Side-chain changes in a minibinder against MtrA

The site on MtrA, a DNA-binding response regulator, poses a mixed chemical problem. Small nonpolar side chains lie along a helix among acidic ones, and neighbouring loops offer further carboxylates, a proline, a tyrosine and exposed backbone. A binder has to cover the greasy surface while accommodating the polar groups around it. Every structure and binding outcome described here was predicted by computation, and none came from an assay.

Target sequence: MREPPAMPRSHRQRVKTILVVDDELASAEVLSLILEEEGYRTFCAANGQQGLARVRDVRPHLVVLDYMMPVMNGAEMGAALRASADTRDIRILMNSSLPEDAVRTHFSKYDAFLRKPYNVDVALTLIAKLLNGDQQLR

Starting binder, 68 residues: MTRLERMYENSVAALARTRAEFDELAAVAGGDPDAQATLRKLRTRIGQLELEIAELEKMQRERERRAQ

In silico complex, binder last:
Amino acid sequence: MREPPAMPRSHRQRVKTILVVDDELASAEVLSLILEEEGYRTFCAANGQQGLARVRDVRPHLVVLDYMMPVMNGAEMGAALRASADTRDIRILMNSSLPEDAVRTHFSKYDAFLRKPYNVDVALTLIAKLLNGDQQLR
Amino acid sequence: MTRLERMYENSVAALARTRAEFDELAAVAGGDPDAQATLRKLRTRIGQLELEIAELEKMQRERERRAQ
Repeated sequence: MREPPAMPRSHRQRVKTILVVDDELASAEVLSLILEEEGYRTFCAANGQQGLARVRDVRPHLVVLDYMMPVMNGAEMGAALRASADTRDIRILMNSSLPEDAVRTHFSKYDAFLRKPYNVDVALTLIAKLLNGDQQLR
Repeated sequence: MTRLERMYENSVAALARTRAEFDELAAVAGGDPDAQATLRKLRTRIGQLELEIAELEKMQRERERRAQ
């Protein structure tokens, strides 16, 4: 018997895993639900320390990273991700209530920036761009 | 209660708490720069929660339409 046909979208559409790190739990859970509706696997963490532990367990393709967090802030977590060969290639979307120039004075090695408050459509477009890298359609 | 309904209720509760925190600080802030910076952060969070709640309401309506 021939190998069964691939699932639709199986060879081009890999399931991507996203970690949402935000101490505002309600917001992290809402974004997580929205991303799951789009077909992503999602996990949450409430601060940078929990975020780093979750990265080890889950190995996400993208971290959506709040800047202002207790215990370990987004700059500290971002720097830790870039410091290790195991994690330095993980995409980082900085998600902050501060202007980008203010954030960049503390950490600049992220792949994209999303200012709060944000519309869901903008977040989804940016996340898809980060995870596909070679966008080639409308 | 469904997950979507729980998240909606959690977001509404968070909005109410954040508005109360804003009002309490605004009442005593005066011209204090640190308090004003905190009020700005709270205003941003209120705006974000409002956008999130609107999205959750939209998702609920869409799921109800599909169920019919």

The binder met the site with two helices. From the first, R3 formed a salt bridge with target E36, and M7 lay against target E29, V30 and L33. The second ran from the target's loops, where binder T44, R45 and Q48 sat, to target E37, which paired with binder R63. Each mutant was made from, and compared with, the working design, meaning the best one up to that point.

1. A14G was predicted to be harmless. In the binder's first helix, A14 had only grazed target A26, and glycine made no stable contact, while binder L51 settled against target P117 and Y118. The methyl group apparently contributed little. The change was not kept.

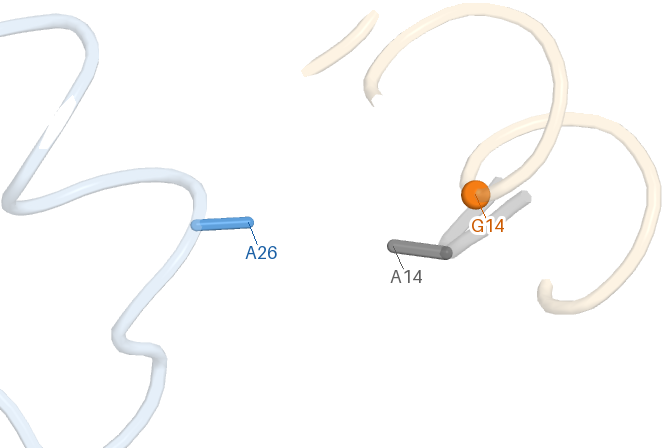
A14G beside target A26, with the old side chain gray, the new one orange and target residues blue, as in all the close-ups. Here and below, any dashes link polar atoms that lie close in one sampled model; some don't hold up in repeat predictions, and the text doesn't count them.

2. R3E was predicted to be very harmful and was discarded. Near the start of the first helix, R3 had paired with target E36, and the mutant could not be placed reliably on the target. Reversing the charge probably turned an attraction into repulsion between carboxylates.

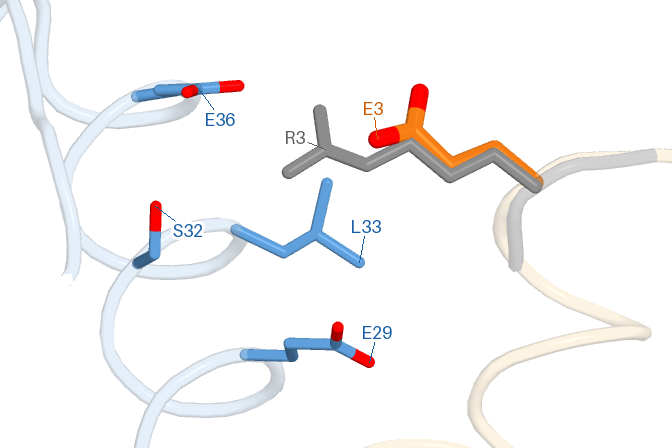
R3E laid onto the earlier design's pose, with target E29, S32, L33 and E36.

3. M7A+R63Y underperformed badly in silico, leaving the working design in place. Alanine removed most of the side chain covering target E29, V30 and L33, and tyrosine removed the charge facing target E37. No dependable complex emerged, and either change or both could have been responsible.

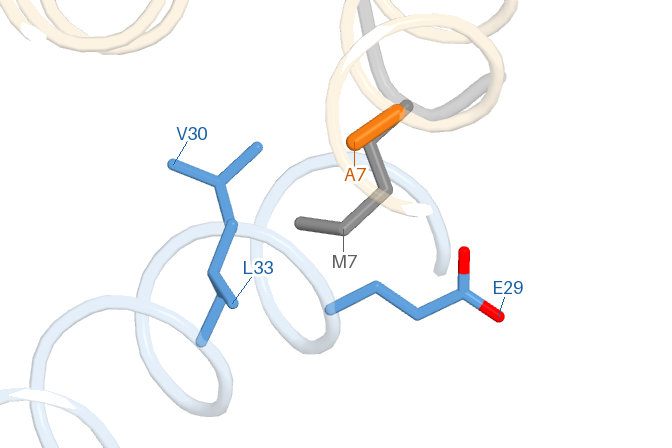
M7A laid onto the earlier design's pose, with target E29, V30 and L33.

4. L51M+E52Q was a poorer predicted binder and was dropped. Both positions lie midway along the second helix. M51 rested on target Y118, which leucine had only brushed. Q52 kept glutamate's hydrogen bond to target S27 and its contact with V30, and added a bond to the S27 backbone. These apparent gains do not explain the decline.

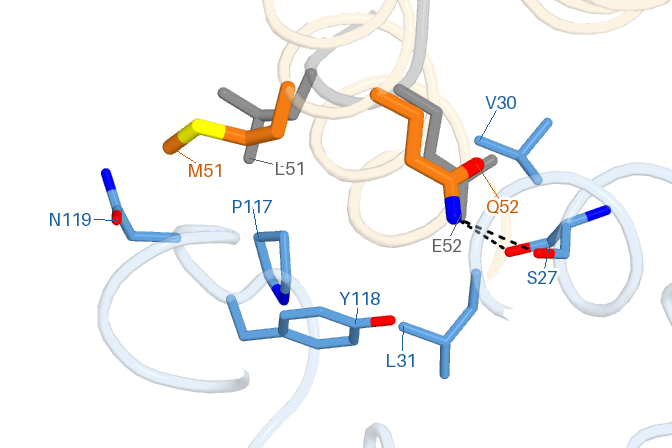
L51M+E52Q with target S27, V30, P117 and Y118.

5. M7N+Q48K was predicted to be very harmful and was not retained. Asparagine put a short polar group where methionine had covered nonpolar surface. Lysine replaced a glutamine that had lain against target P117 and Y118 and hydrogen-bonded to the Y118 backbone. The mutant's placement was uncertain, and the two plausible costs could not be separated.

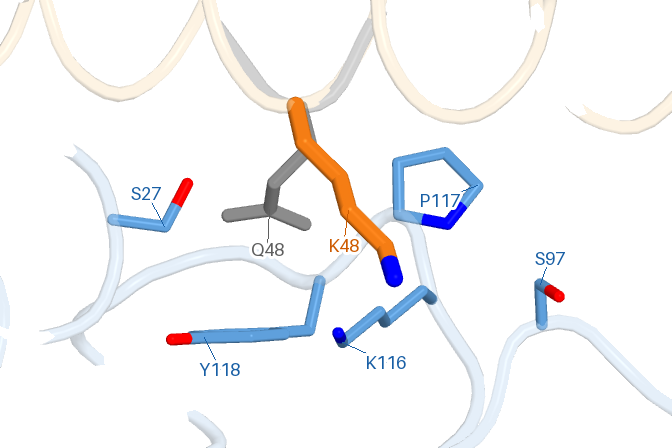
Q48K laid onto the earlier design's pose, with target K116, P117 and Y118.

6. E55N outperformed the working design in silico and replaced it. In the second helix, E55 had pressed against target I34 and V120, whereas the shorter asparagine only skimmed them. The benefit may have come from taking a negative charge away from nonpolar side chains on an already acidic surface.

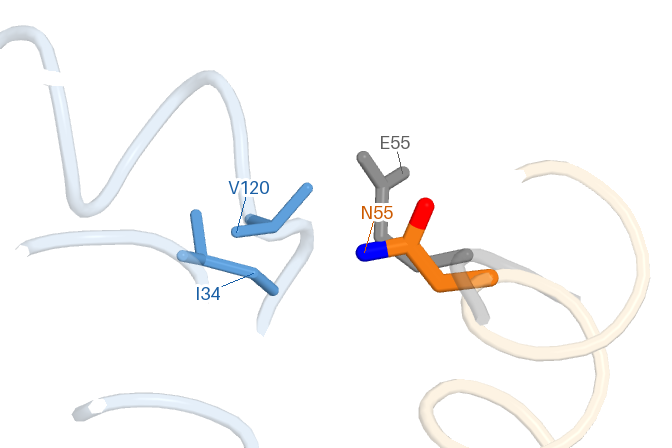
E55N with target I34 and V120.

7. S11Q made no appreciable difference to predicted binding and was left out. Glutamine reached from the first helix onto target A26 and V30, which serine had scarcely met. Binder L51 and N55 also gained contact, with target Y118 and V120 respectively. However, binder M7 left V30, and binder K41 lost its salt bridge to target D23 and its hydrogen bond to the M68 backbone. Gains and losses may have cancelled.

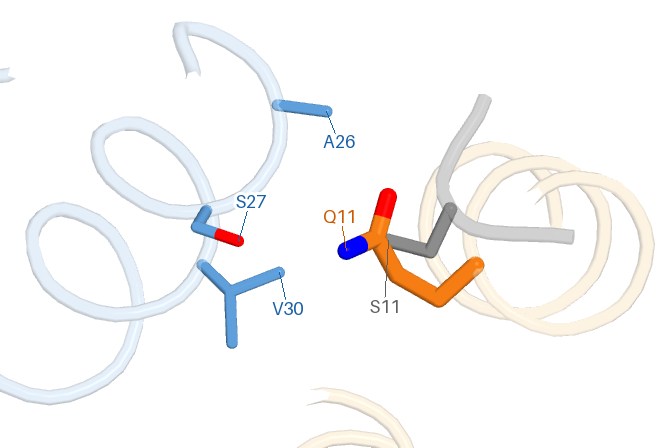
S11Q with target A26, S27 and V30.

8. R63H was a much poorer predicted binder and was rejected. In the working design, R63, near the end of the second helix, only just reached target E37, and histidine made no lasting contact. The distant K41 links to target D23 and M68 also disappeared, but S11Q had lost those without penalty, so the contacts hardly account for so large a drop.

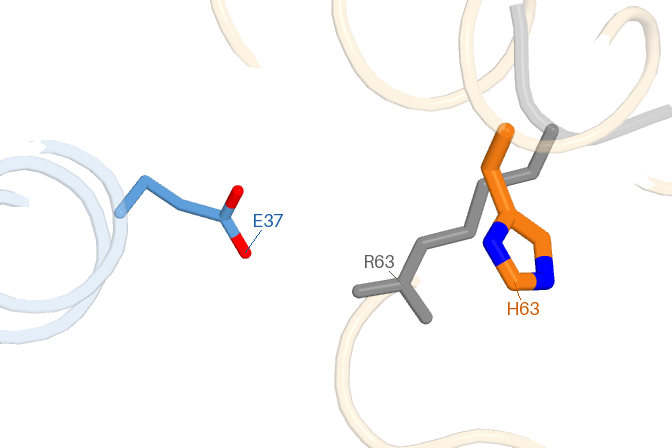
R63H with target E37.

9. L56Y underperformed severely in silico and was set aside. Leucine in the second helix had rested on target V30, and with tyrosine no reliable binding arrangement was found. A rigid, hydroxyl-bearing ring was probably too large for a space that suited an aliphatic side chain.

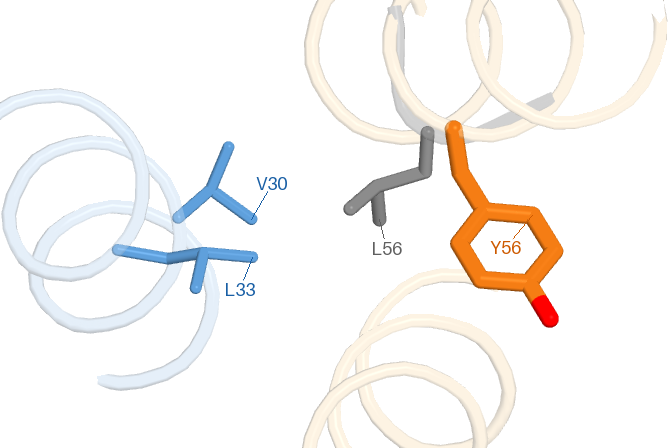
L56Y laid onto the earlier design's pose, with target V30 and L33.

10. R45D+Q48E was predicted to be very harmful and went no further. Binder R45 had formed salt bridges with target D23 and E24, so aspartate would face like charges. Glutamate at 48 lacked the amide that could donate a hydrogen bond to the target's Y118 backbone. The modelled complex was unreliable, and neither change could be blamed individually.

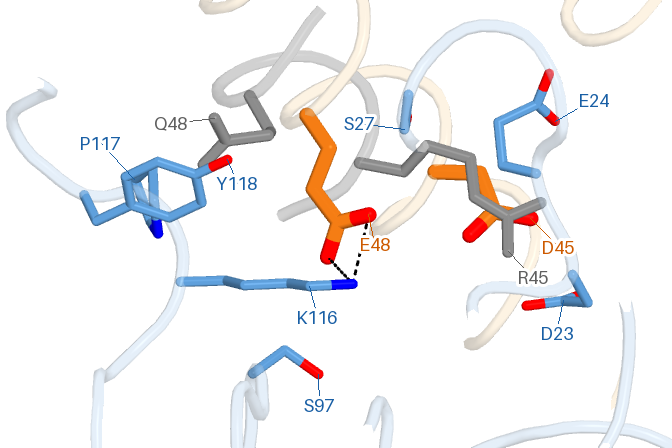
R45D+Q48E with target D23, E24, P117 and Y118.

11. N55F was a far poorer predicted binder, so asparagine stayed. The ring lay against target I34, V120 and D121, binder L51 met target Y118, and binder K58 gained a salt bridge to D121. Binder M59, however, came away from target L33. The added bulk may have disturbed the seating of the helix, a reminder that more contact need not mean a better fit.

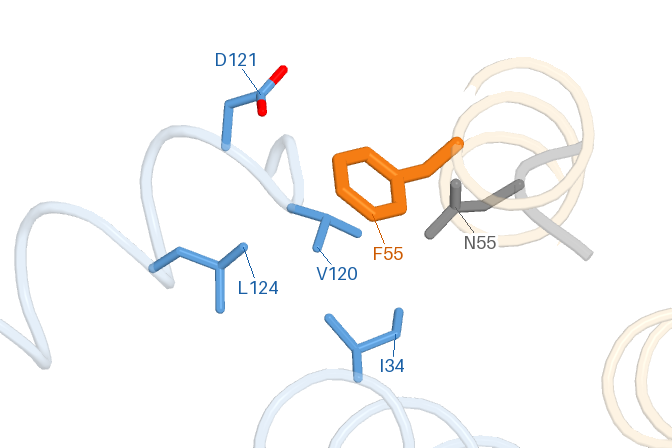
N55F with target I34, V120 and D121.

12. R3L underperformed heavily in silico and was not adopted. Leucine had no persistent contact in place of the salt bridge to target E36, and binder K41 again lost its bonds to target D23 and M68. Since a neutral residue fared badly here, as an acidic one had, the positive charge or long reach of arginine seemed to matter in itself.

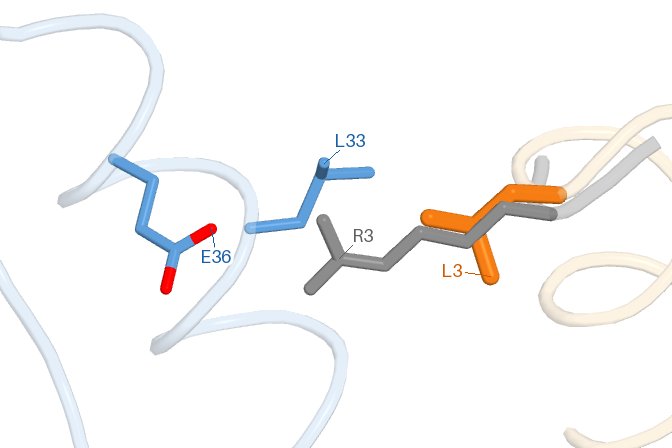
R3L with target L33 and E36.

13. K41H+E52D was predicted to be helpful and became the working design. Early in the second helix, H41 gave up lysine's bonds to target D23 and the M68 backbone, but stayed against M68 and hydrogen-bonded to target S97. D52 preserved the hydrogen bond to target S27 and the contact with V30, while binder M59 gained target I34. Shorter side chains may have let the helix sit closer, although neither change was tested alone.

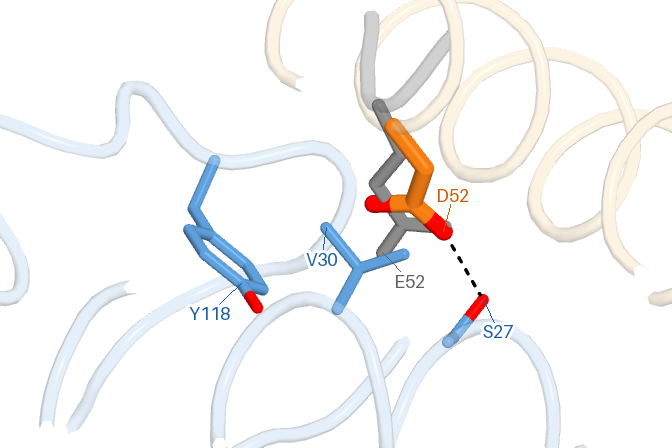
E52D with target S27, V30 and Y118.

14. L51Q was predicted to be harmless, and leucine was retained. L51 had leaned on target P117, whereas glutamine lay only loosely by P117, Y118 and N119. That nonpolar contact at the interface edge appeared dispensable.

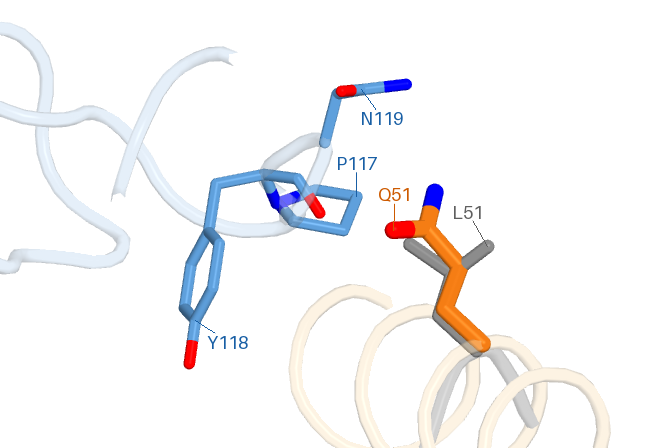
L51Q with target P117, Y118 and N119.

15. H41M+D52I was a much poorer predicted binder and was abandoned. M41 held neither target M68 nor S97. I52 still touched target S27 and V30 but could not hydrogen-bond through its side chain. Losing these polar interactions is a plausible cause, though the share of each is unknown.

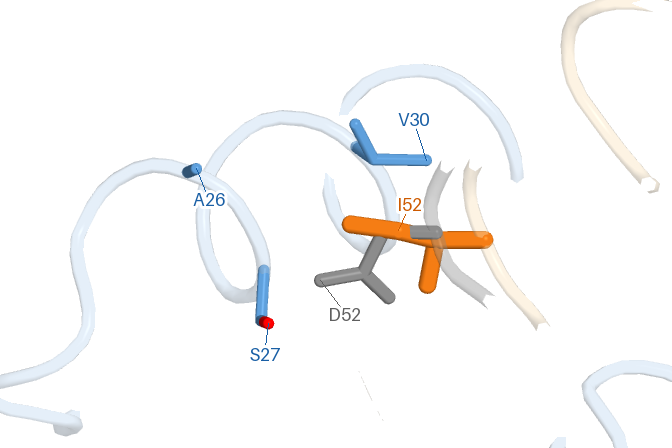
D52I with target A26, S27 and V30.

16. R63H, now made in the design carrying H41 and D52, performed about as well in silico as the working design and was not kept. Here arginine formed a salt bridge with target E37, and histidine replaced it with a hydrogen bond. The contrast with mutant 8 suggests that histidine can serve when the rest of the interface brings it within reach of E37.

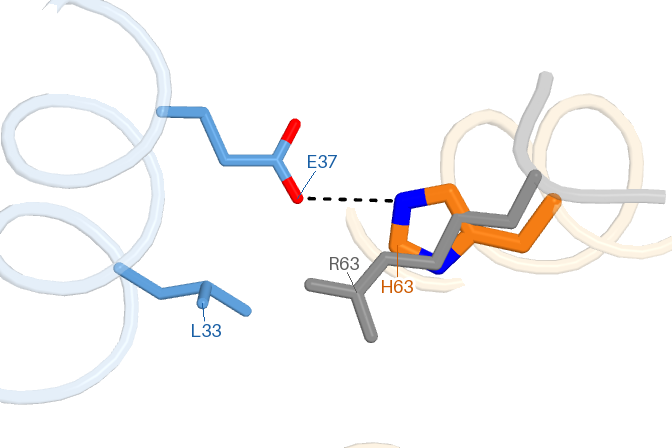
R63H with target L33 and E37.

17. A14I left predicted binding essentially unchanged and was not carried forward. Alanine had been marginally close to target E24 and A26, and isoleucine only glanced A26. Binder H41 lost contact with target M68, and binder R45 its salt bridge to target D23, without evident cost. Position 14 thus tolerated both smaller and larger side chains.

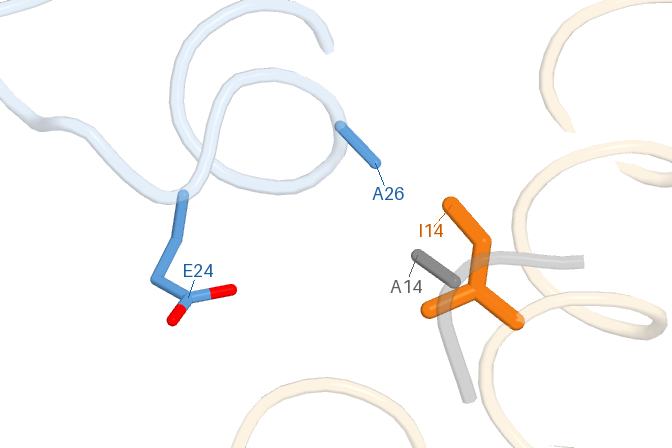
A14I with target E24 and A26.

The best design overall was mutant 13, carrying K41H+E52D+E55N. It was a far better predicted binder than the starting design, and its interface was modelled with confidence.

Final binder: MTRLERMYENSVAALARTRAEFDELAAVAGGDPDAQATLRHLRTRIGQLELDIANLEKMQRERERRAQ

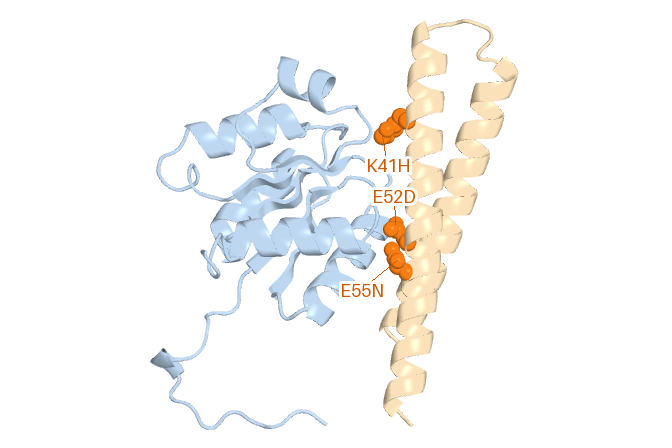
The final complex, with the target pale blue, the binder pale orange and the side chains that differ from the start as orange spheres.

For this target, the predictions favor basic side chains facing the acidic rim. The clearest case is binder R3 against target E36. R45 pairs with the D23/E24 loop, and position 63 offers E37 an arginine or, in some backgrounds, a histidine. Over target V30, L33 and I34, the models place flexible or aliphatic side chains at binder M7, L56 and M59, while Q48 bonds to the Y118 backbone. The evidence for M7, R45 and Q48 comes from paired changes, and M59 was never varied.

The predictions also favor compact polar residues along the second helix: H41 by target M68 and S97 together with D52 by S27, and a neutral N55 by I34 and V120. Binder positions 11 and 14 appear permissive, and 51 tolerates glutamine. They disfavor acids opposite the target's carboxylates, aromatic bulk at 55 or 56, and nonpolar replacement of the hydrogen-bonding pair at 41 and 52.